Interviewer: The target is the bacterial heat shock protein HspQ: MMSEAKFTIGQIVYHQLFNYRGVIVDVDYKFLGSDEWYKHVARSRPPKDQPWYHVLVNNAVHQTYVAERNLACSEEQQQPIHHPLLNHYFKGMEKGCYQLKTQNN

The starting antibody Fv, numbered sequentially along each of VH and VL, is: VH: EVQLAESGGGLVQPGGSLRLSCAASGFTLEDYNMHWVRQVTGNGLEWVSTILPLDITFYSDSVKGRFTVSRENAKNALFLQINGLRAGDTAVYYCARGIIGDELLEFLWGRGTLVTVSS VL: DIQMTQSPSSLSASLGDRVTITCRASQTSDNFVNWYQQKPGKAPKLLIYGKDFLAIGVPSRFSGSGSGTDFTLTISSLQPEDFATYYCQQEDLLTLMTFGQGTRLEIK

Co-folded model of the target and the binder:
């Protein structure tokens, strides 16, 4: 049984601990990293059985893997995200949400 | 244990080439941002190159066209091909891993490998 | 070109002193300013990330602050192991990683 995700791919979010904006590029419905990574970088022990998000960090070159409870909706959804990987995932922004590139299936 | 080990440095004449290697242990290198940073003796740190997931690469202006960063997933290793070497490229070269964390951002550094360019 | 200007270039201080090192970016930074400590013959070690968050294992006598273009590293009570060279670093889309010139902290 999968946990429902609060945020979607292309949504601009805000990291409540580190105070940065970002855009979601993928969703894991539970933590899929290693135990070593979790022990090292998830210091407050966010729940593993809730969604974790891959986020491109605004005005940076890195991306982060973030527990749902550490994210919020960005209040500045009109402001674009600047990231070198943005154009690998998205074709543009519509109504404050980034749209994935179209795939023919 | 998580470690980075650089190799491939040495003495080379101007215009020469070297291939620097960075072996990773304790993690899957292809999942991380990886960096090359150099330090000229008695001087500060200078960023050289970055490779992101999906093999997106970036280079400082001082090395563009001469240096190529790459990785080989089968070897879990990062490489820097350094061509057209000049005296100003003499430095200790470090590889570094950017840690992508929910509640931590960390850079893990190797011990460095010395490149000396002299005639 | 984005530049990080670090001051002072060198500093002499006694054990127990409060030490402040500053770093100025040529353009506004959005809080991705890091601080590193480097001892002779060793690789740099991350102290502060995101301007004011302590890295794991870093003593609480280290703190960072700043906004806009001006950033500081403070050591509240200098210990013998703190004599080293300190670097600020900014992550940015244009220059990716830019380091300050360094501050050498020496025993008075």
């Amino acid at each position: 049984m999968m946990s429902e995700a609060k945020f979607t791919i292309g949504q601009i979010v805000y990291h409540q601990l580190f105070n940065y904006r970002g855009v979601i590029v993928d969703v894991d419905y539970k933590f899929l990293g290693s135990d070593e990574w979790y022990k090292h970088v998830a210091r407050s022990r966010p729940p593993k059985d809730q969604p974790w998000y891959h986020v491109l960090v605004n005005n940076a070159v890195h991306q982060t893997y973030v527990a749902e409870r550490n994210l919020a909706c960005s209040e500045e959804q009109q402001q674009p995200i600047h990231h070198p990987l943005l154009n690998h995932y998205f074709k543009g922004m519509e109504k404050g949400c980034y749209q994935l590139k179209t795939q023919n299936n | 244990e998580v470690q980075l080990a650089e190799s491939g440095g040495g003495l080379v004449q101007p215009g020469g080439s070297l291939r620097l290697s960075c072996a990773a242990s304790g993690f899957t290198l292809e999942d991380y941002n990886m960096h090359w940073v150099r330090q000229v003796t008695g001087n500060g740190l200078e960023w050289v190159s970055t490779i992101l997931p999906l093999d997106i690469t970036f280079y400082s202006d001082s090395v563009k066209g001469r240096f190529t960063v790459s990785r080989e997933n089968a070897k879990n290793a990062l490489f820097l091909q350094i061509n057209g070497l000049r005296a100003g490229d003499t430095a200790v070269y470090y590889c570094a891993r950017g840690i992508i964390g929910d509640e931590l951002l960390e850079f893990l550094w190797g011990r460095g490998t010395l490149v000396t360019v002299s005639s | 070109d984005i530049q990080m200007t670090q001051s002072p270039s060198s500093l002499s201080a006694s054990l127990g002193d409060r030490v402040t090192i500053t770093c100025r970016a040529s353009q506004t930074s959005d809080n991705f300013v890091n601080w590193y400590q480097q001892k002779p013959g060793k690789a740099p070690k991350l102290l502060i990330y995101g301007k004011d968050f302590l890295a794991i294992g870093v003593p609480s006598r280290f703190s960072g602050s700043g906004s806009g273009t001006d950033f500081t590293l403070t050591i509240s009570s200098l210990q013998p192991e703190d004599f080293a060279t300190y670097y600020c670093q900014q992550e940015d889309l244009l220059t990716l990683m830019t380091f300050g010139q360094g501050t050498r902290l020496e025993i008075k």

Designer: Every structure and outcome here is computed, not measured in an experiment.

Interviewer: Which binds more strongly, VH L52I or the starting design?

Designer: The variant is predicted to be far stronger and becomes the template. This CDR-H2 side chain moves from target L85 to target V61 and P84, while VH L54, F58 and I100 gain contacts. Branching nearer the backbone may fit this hydrophobic patch better.

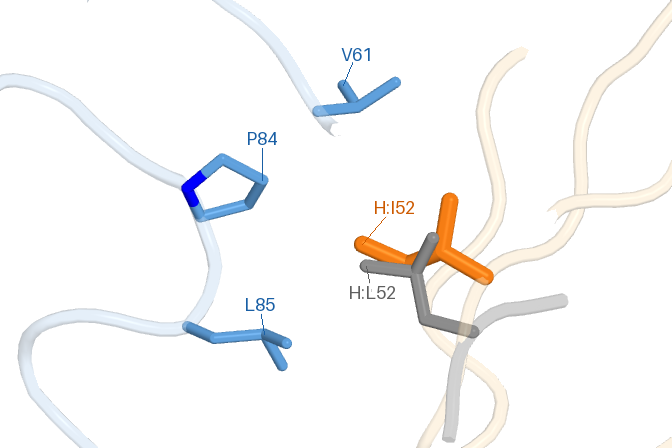
VH L52I, with the old side chain gray, the new one orange, and target V61, P84 and L85 blue. Dashes in these pictures mark polar contacts in a single prediction; only those that persist from model to model count as bonds in the text.

Interviewer: Is complex formation favoured by VH I56V with VL D30G and F53N?

Designer: It is strongly disfavoured in the model. VH V56 loses target P84, VL G30 gives up a glancing contact with target N59, and VL N53 keeps target F18 but loses L17. Reduced hydrophobic contact is a plausible cause, though no substitution is isolated.

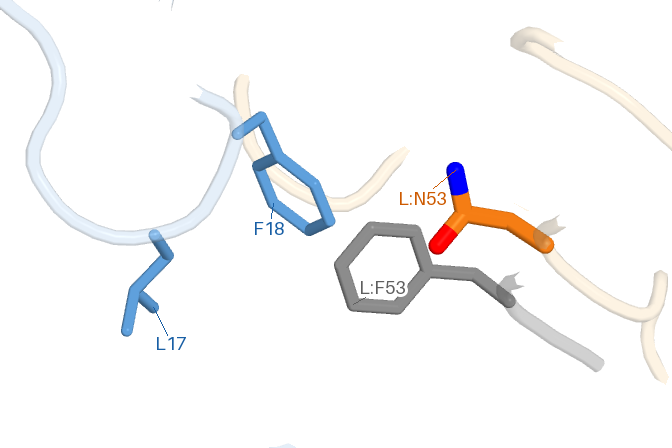
VL F53N beside target L17 and F18.

Interviewer: Which binds more tightly, VH D102H or the template?

Designer: The template, by prediction. This CDR-H3 aspartate hydrogen-bonds to target H15, N70 and the A67 backbone. Histidine trades those bonds for new packing and a bond to the target's Y65 backbone, apparently a poor replacement for the carboxylate's network.

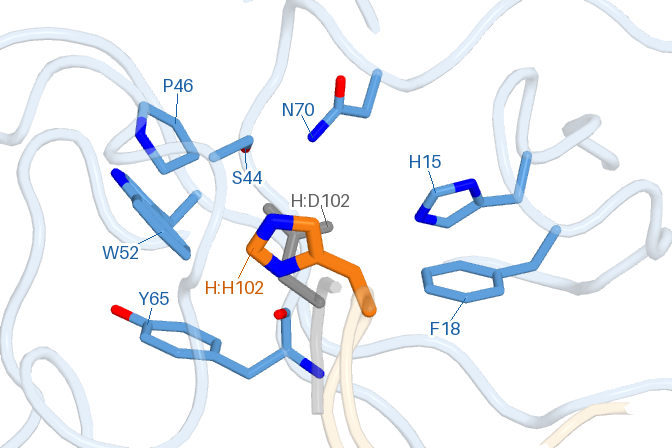
VH D102H among target H15, F18, Y65 and N70.

Interviewer: Does VH L54T favour binding?

Designer: It strongly disfavours predicted binding. Leucine rests against target L85 and H88, whereas the shorter, more polar threonine only grazes that area, probably leaving hydrophobic surface uncovered.

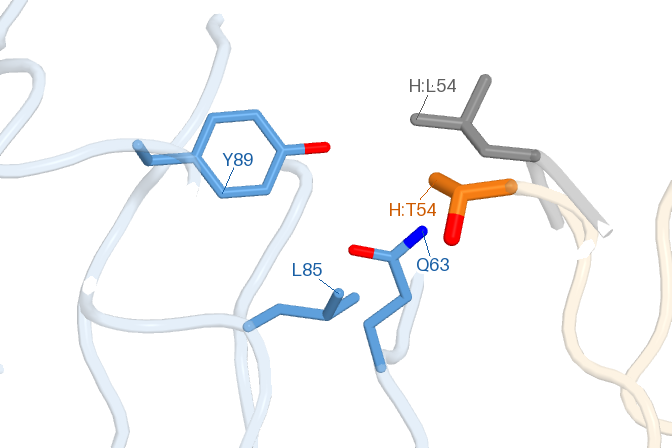
VH L54T near target Q63, L85 and Y89, with the old binder laid onto the new pose.

Interviewer: How does VH L105N rank against the template?

Designer: Its predicted binding is far weaker. Leucine only brushes target F18, and asparagine makes no lasting contact. That seems too small a change to explain the result, but backbone hydrogen bonds from VH I100 and D102 also disappear, suggesting a disturbed CDR-H3.

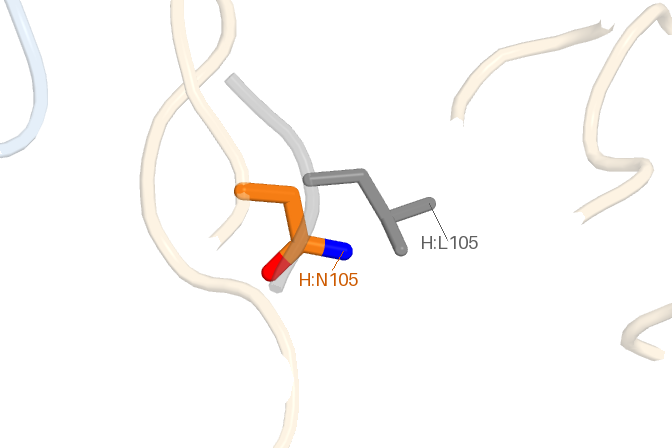
VH L105N, with no target residue close enough to draw.

Interviewer: Is complex formation helped or hindered by VH F58A?

Designer: Greatly hindered, the model suggests. The ring lies against target V61 and P84, a nonpolar surface that alanine's methyl seems too short to reach.

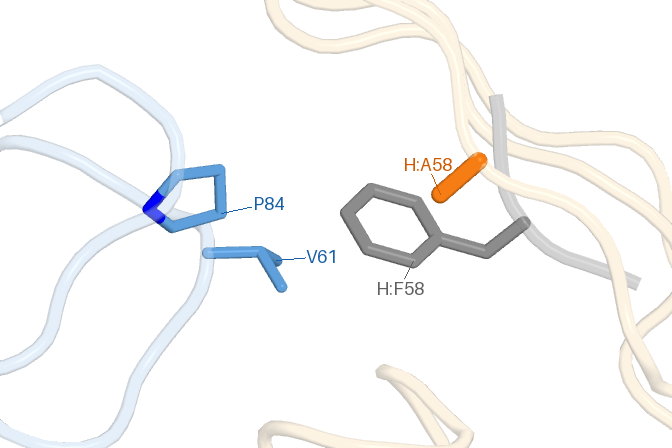
VH F58A beside target V61 and P84.

Interviewer: Which holds the target more tightly, VH N33K or the template?

Designer: The template is expected to, by far. This CDR-H1 asparagine hydrogen-bonds to the backbone of target V61. Lysine cannot be placed reliably, so its contacts offer no explanation.

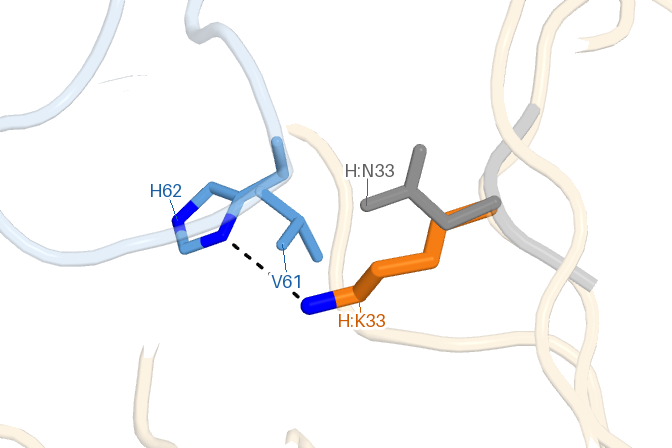
VH N33K near target V61 and H62.

Interviewer: What does VL F32I do for binding?

Designer: It sharply reduces predicted binding. Phenylalanine in CDR-L1 meets target F18 and Y20, while isoleucine finds no stable partner. This aromatic patch probably suits a ring's reach and flat face.

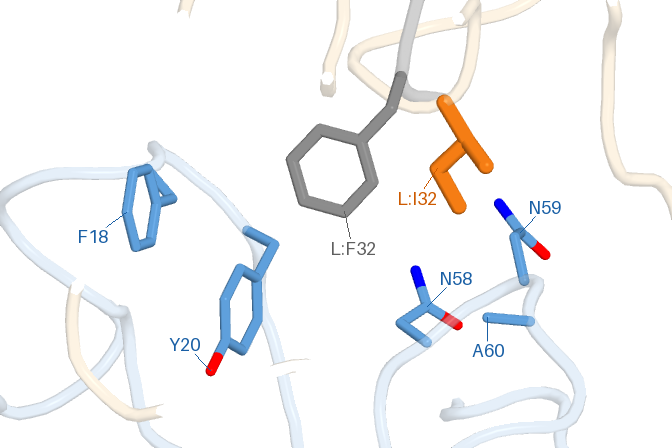
VL F32I near target F18, Y20 and N59.

Interviewer: How does VH L104W with VL F32W and F53R rank?

Designer: Below the template in predicted strength. VH W104 trades target H40 for R43, VL W32 trades target F18 for V57, and VL R53 adds a hydrogen bond to the target's L17 backbone. VH I100 loses its backbone bond to target T64. The bulkier residues may shift the fit, but their effects cannot be separated.

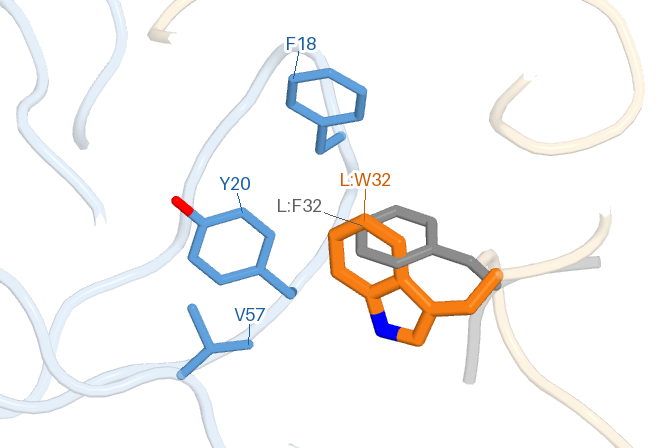
VL F32W beside target F18, Y20 and V57.

Interviewer: Is the complex favoured by VH G101A?

Designer: Disfavoured, according to the prediction. Alanine makes firmer contact with target W37 and V41, but VH I100 loses its bond to target T64. Glycine may permit a loop shape that alanine strains.

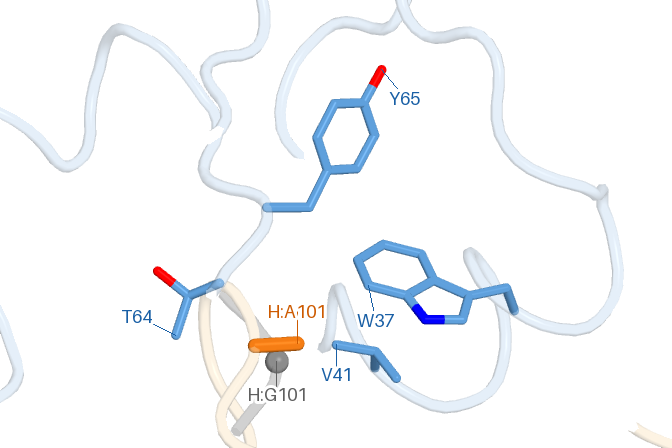
VH G101A among target W37, V41, T64 and Y65.

Interviewer: Which binds more tightly, VH L105F or the template?

Designer: The variant is predicted to, and becomes the template. Phenylalanine settles against target F18, which leucine only skims, and VH N33 gains packing with target V61. Contact between the aromatic rings plausibly fills spare space.

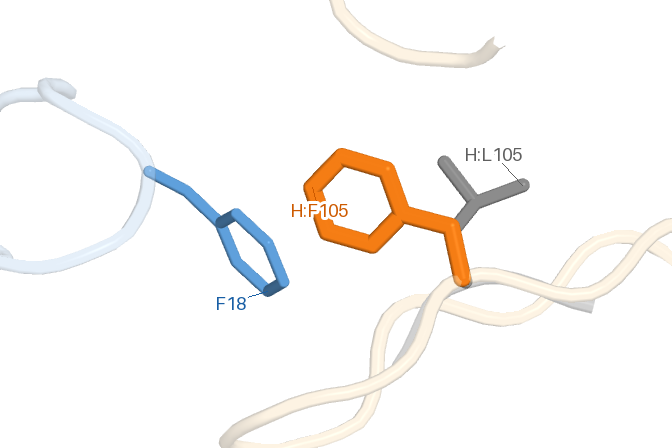
VH L105F beside target F18.

Interviewer: Do VH L54F and I100L with VL S29V favour or disfavour binding?

Designer: Neither; predicted binding is about equal, so the template stays. VH F54 keeps target L85 and H88, VH L100 adds target F18 and Y20, and VL position 29 still makes no lasting contact. New VL hydrogen bonds reach target N59, so the contacts do not explain the lack of gain.

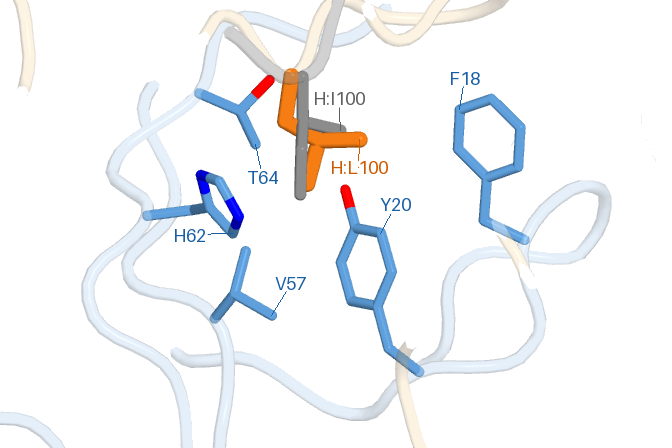
VH I100L among target F18, Y20, H62 and T64.

Interviewer: Where do VH Y32W and N33H with VL I56T rank?

Designer: Far below the template in computed binding. VH W32 reaches target W37, and VL T56 hydrogen-bonds to target R43. VH H33 bonds to the target backbone at Q63 instead of V61, and VH I52 loses target P84. Those losses may outweigh the gains, though no single substitution can be blamed.

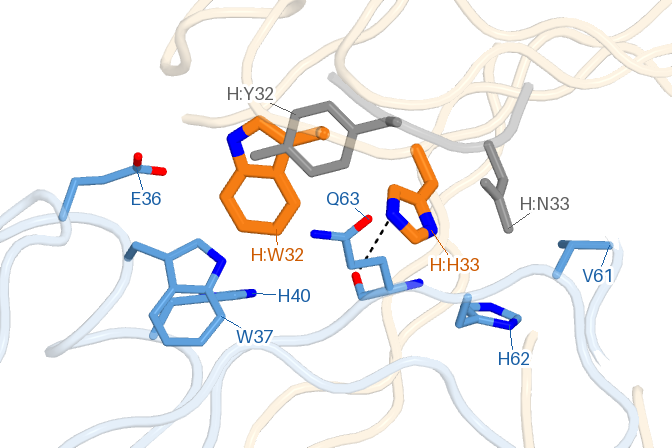
VH N33H and Y32W near target W37, V61, H62 and Q63.

Interviewer: Is complex formation favoured by VL E91Y?

Designer: The model disfavours it. This CDR-L3 glutamate hydrogen-bonds to target H62, while tyrosine leans on target V61 instead. The histidine seems better served by a carboxylate partner.

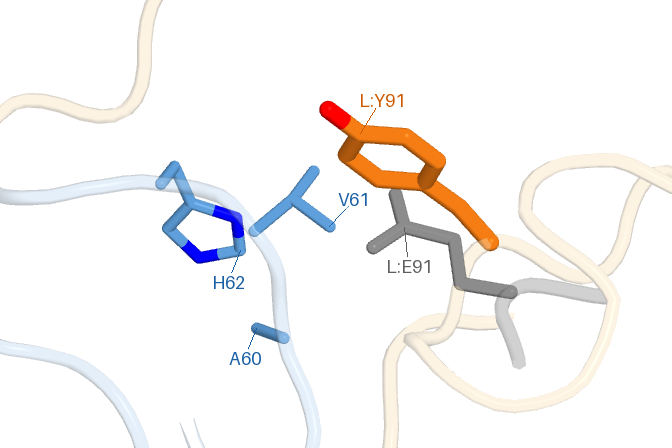
VL E91Y beside target A60, V61 and H62.

Interviewer: Which is tighter, the template or VH I56Y, F105L and E106T together?

Designer: The template, by a wide predicted margin. VH Y56 gains firmer contact with target L85, but VH L105 loses target F18 and VH T106 loses the hydrogen bond to target H40. Undoing the helpful phenylalanine probably contributes.

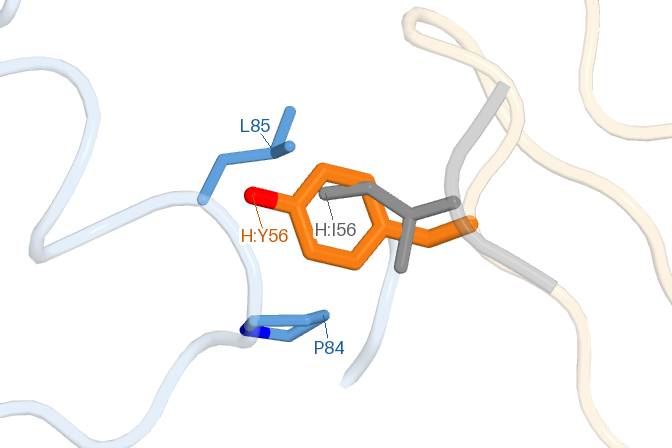
VH I56Y beside target P84 and L85.

Interviewer: Do VH I52P and I56V with VL F32K favour binding?

Designer: They heavily disfavour modelled binding. VH P52 loses target V61 and P84, although VH V56 meets target L85. VL K32 leaves target Y20 and V57 for the N58 to A60 stretch. Giving up both hydrophobic patches may be responsible, along with lost hydrogen bonds from VH N33 and I100.

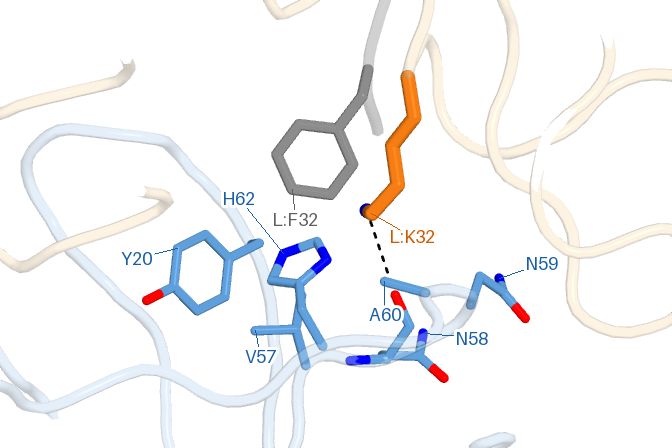
VL F32K near target Y20, V57, N58, N59 and A60.

Interviewer: How do VH P53L, G98F and I100L together rank?

Designer: The variant is predicted to bind more strongly and becomes the template. VH L53 engages target Q63 and L85, where proline only grazes the latter. VH F98 reaches target H62, which glycine does not. VH L100 adds target F18 and Y20 and keeps the T64 bond. Added hydrophobic coverage probably helps, but the credit belongs to the combination.

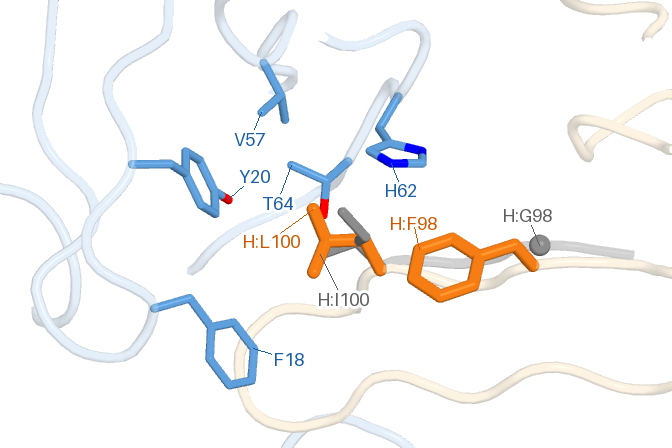
VH I100L and G98F among target F18, Y20, H62 and T64.

Interviewer: Which design is best overall?

Designer: The one carrying VH L52I, P53L, G98F, I100L and L105F. It has a confidently modelled interface and far stronger predicted binding than the start: VH: EVQLAESGGGLVQPGGSLRLSCAASGFTLEDYNMHWVRQVTGNGLEWVSTIILLDITFYSDSVKGRFTVSRENAKNALFLQINGLRAGDTAVYYCARFILGDELFEFLWGRGTLVTVSS VL: DIQMTQSPSSLSASLGDRVTITCRASQTSDNFVNWYQQKPGKAPKLLIYGKDFLAIGVPSRFSGSGSGTDFTLTISSLQPEDFATYYCQQEDLLTLMTFGQGTRLEIK

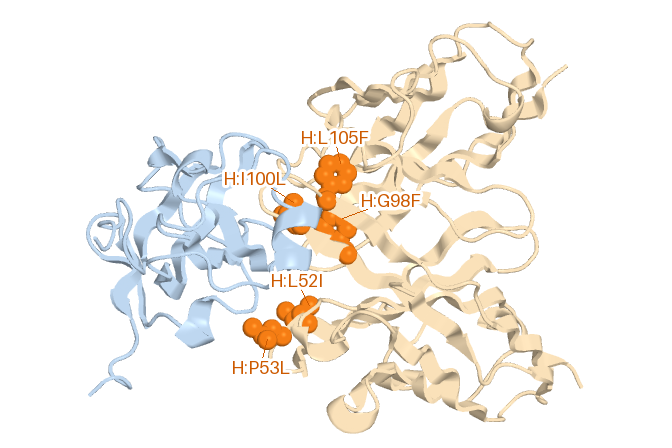
The final complex, with HspQ pale blue, the Fv pale orange and the substituted side chains as orange spheres.

Interviewer: What does HspQ want from a binder?

Designer: The predictions favour well-fitted hydrophobic side chains on two patches. VH I52, L54 and F58 cover target V61, P84, L85 and H88, while rings at VH 105 and VL 32 meet target F18 and Y20. VH L53, F98 and L100 extend that coverage as a group.

They also favour keeping the polar partners: VH D102 with target H15 and N70, VH N33 with the target's V61 backbone, and VL E91 with target H62. VH E103 bonds to target S44 and N70, though no variant tests it.

Avoid small or polar replacements at the hydrophobic positions, and keep glycine at VH 101. Many variants with weaker predicted binding lose the bond between the VH I100 backbone and target T64, so be wary of new contacts that come at its expense.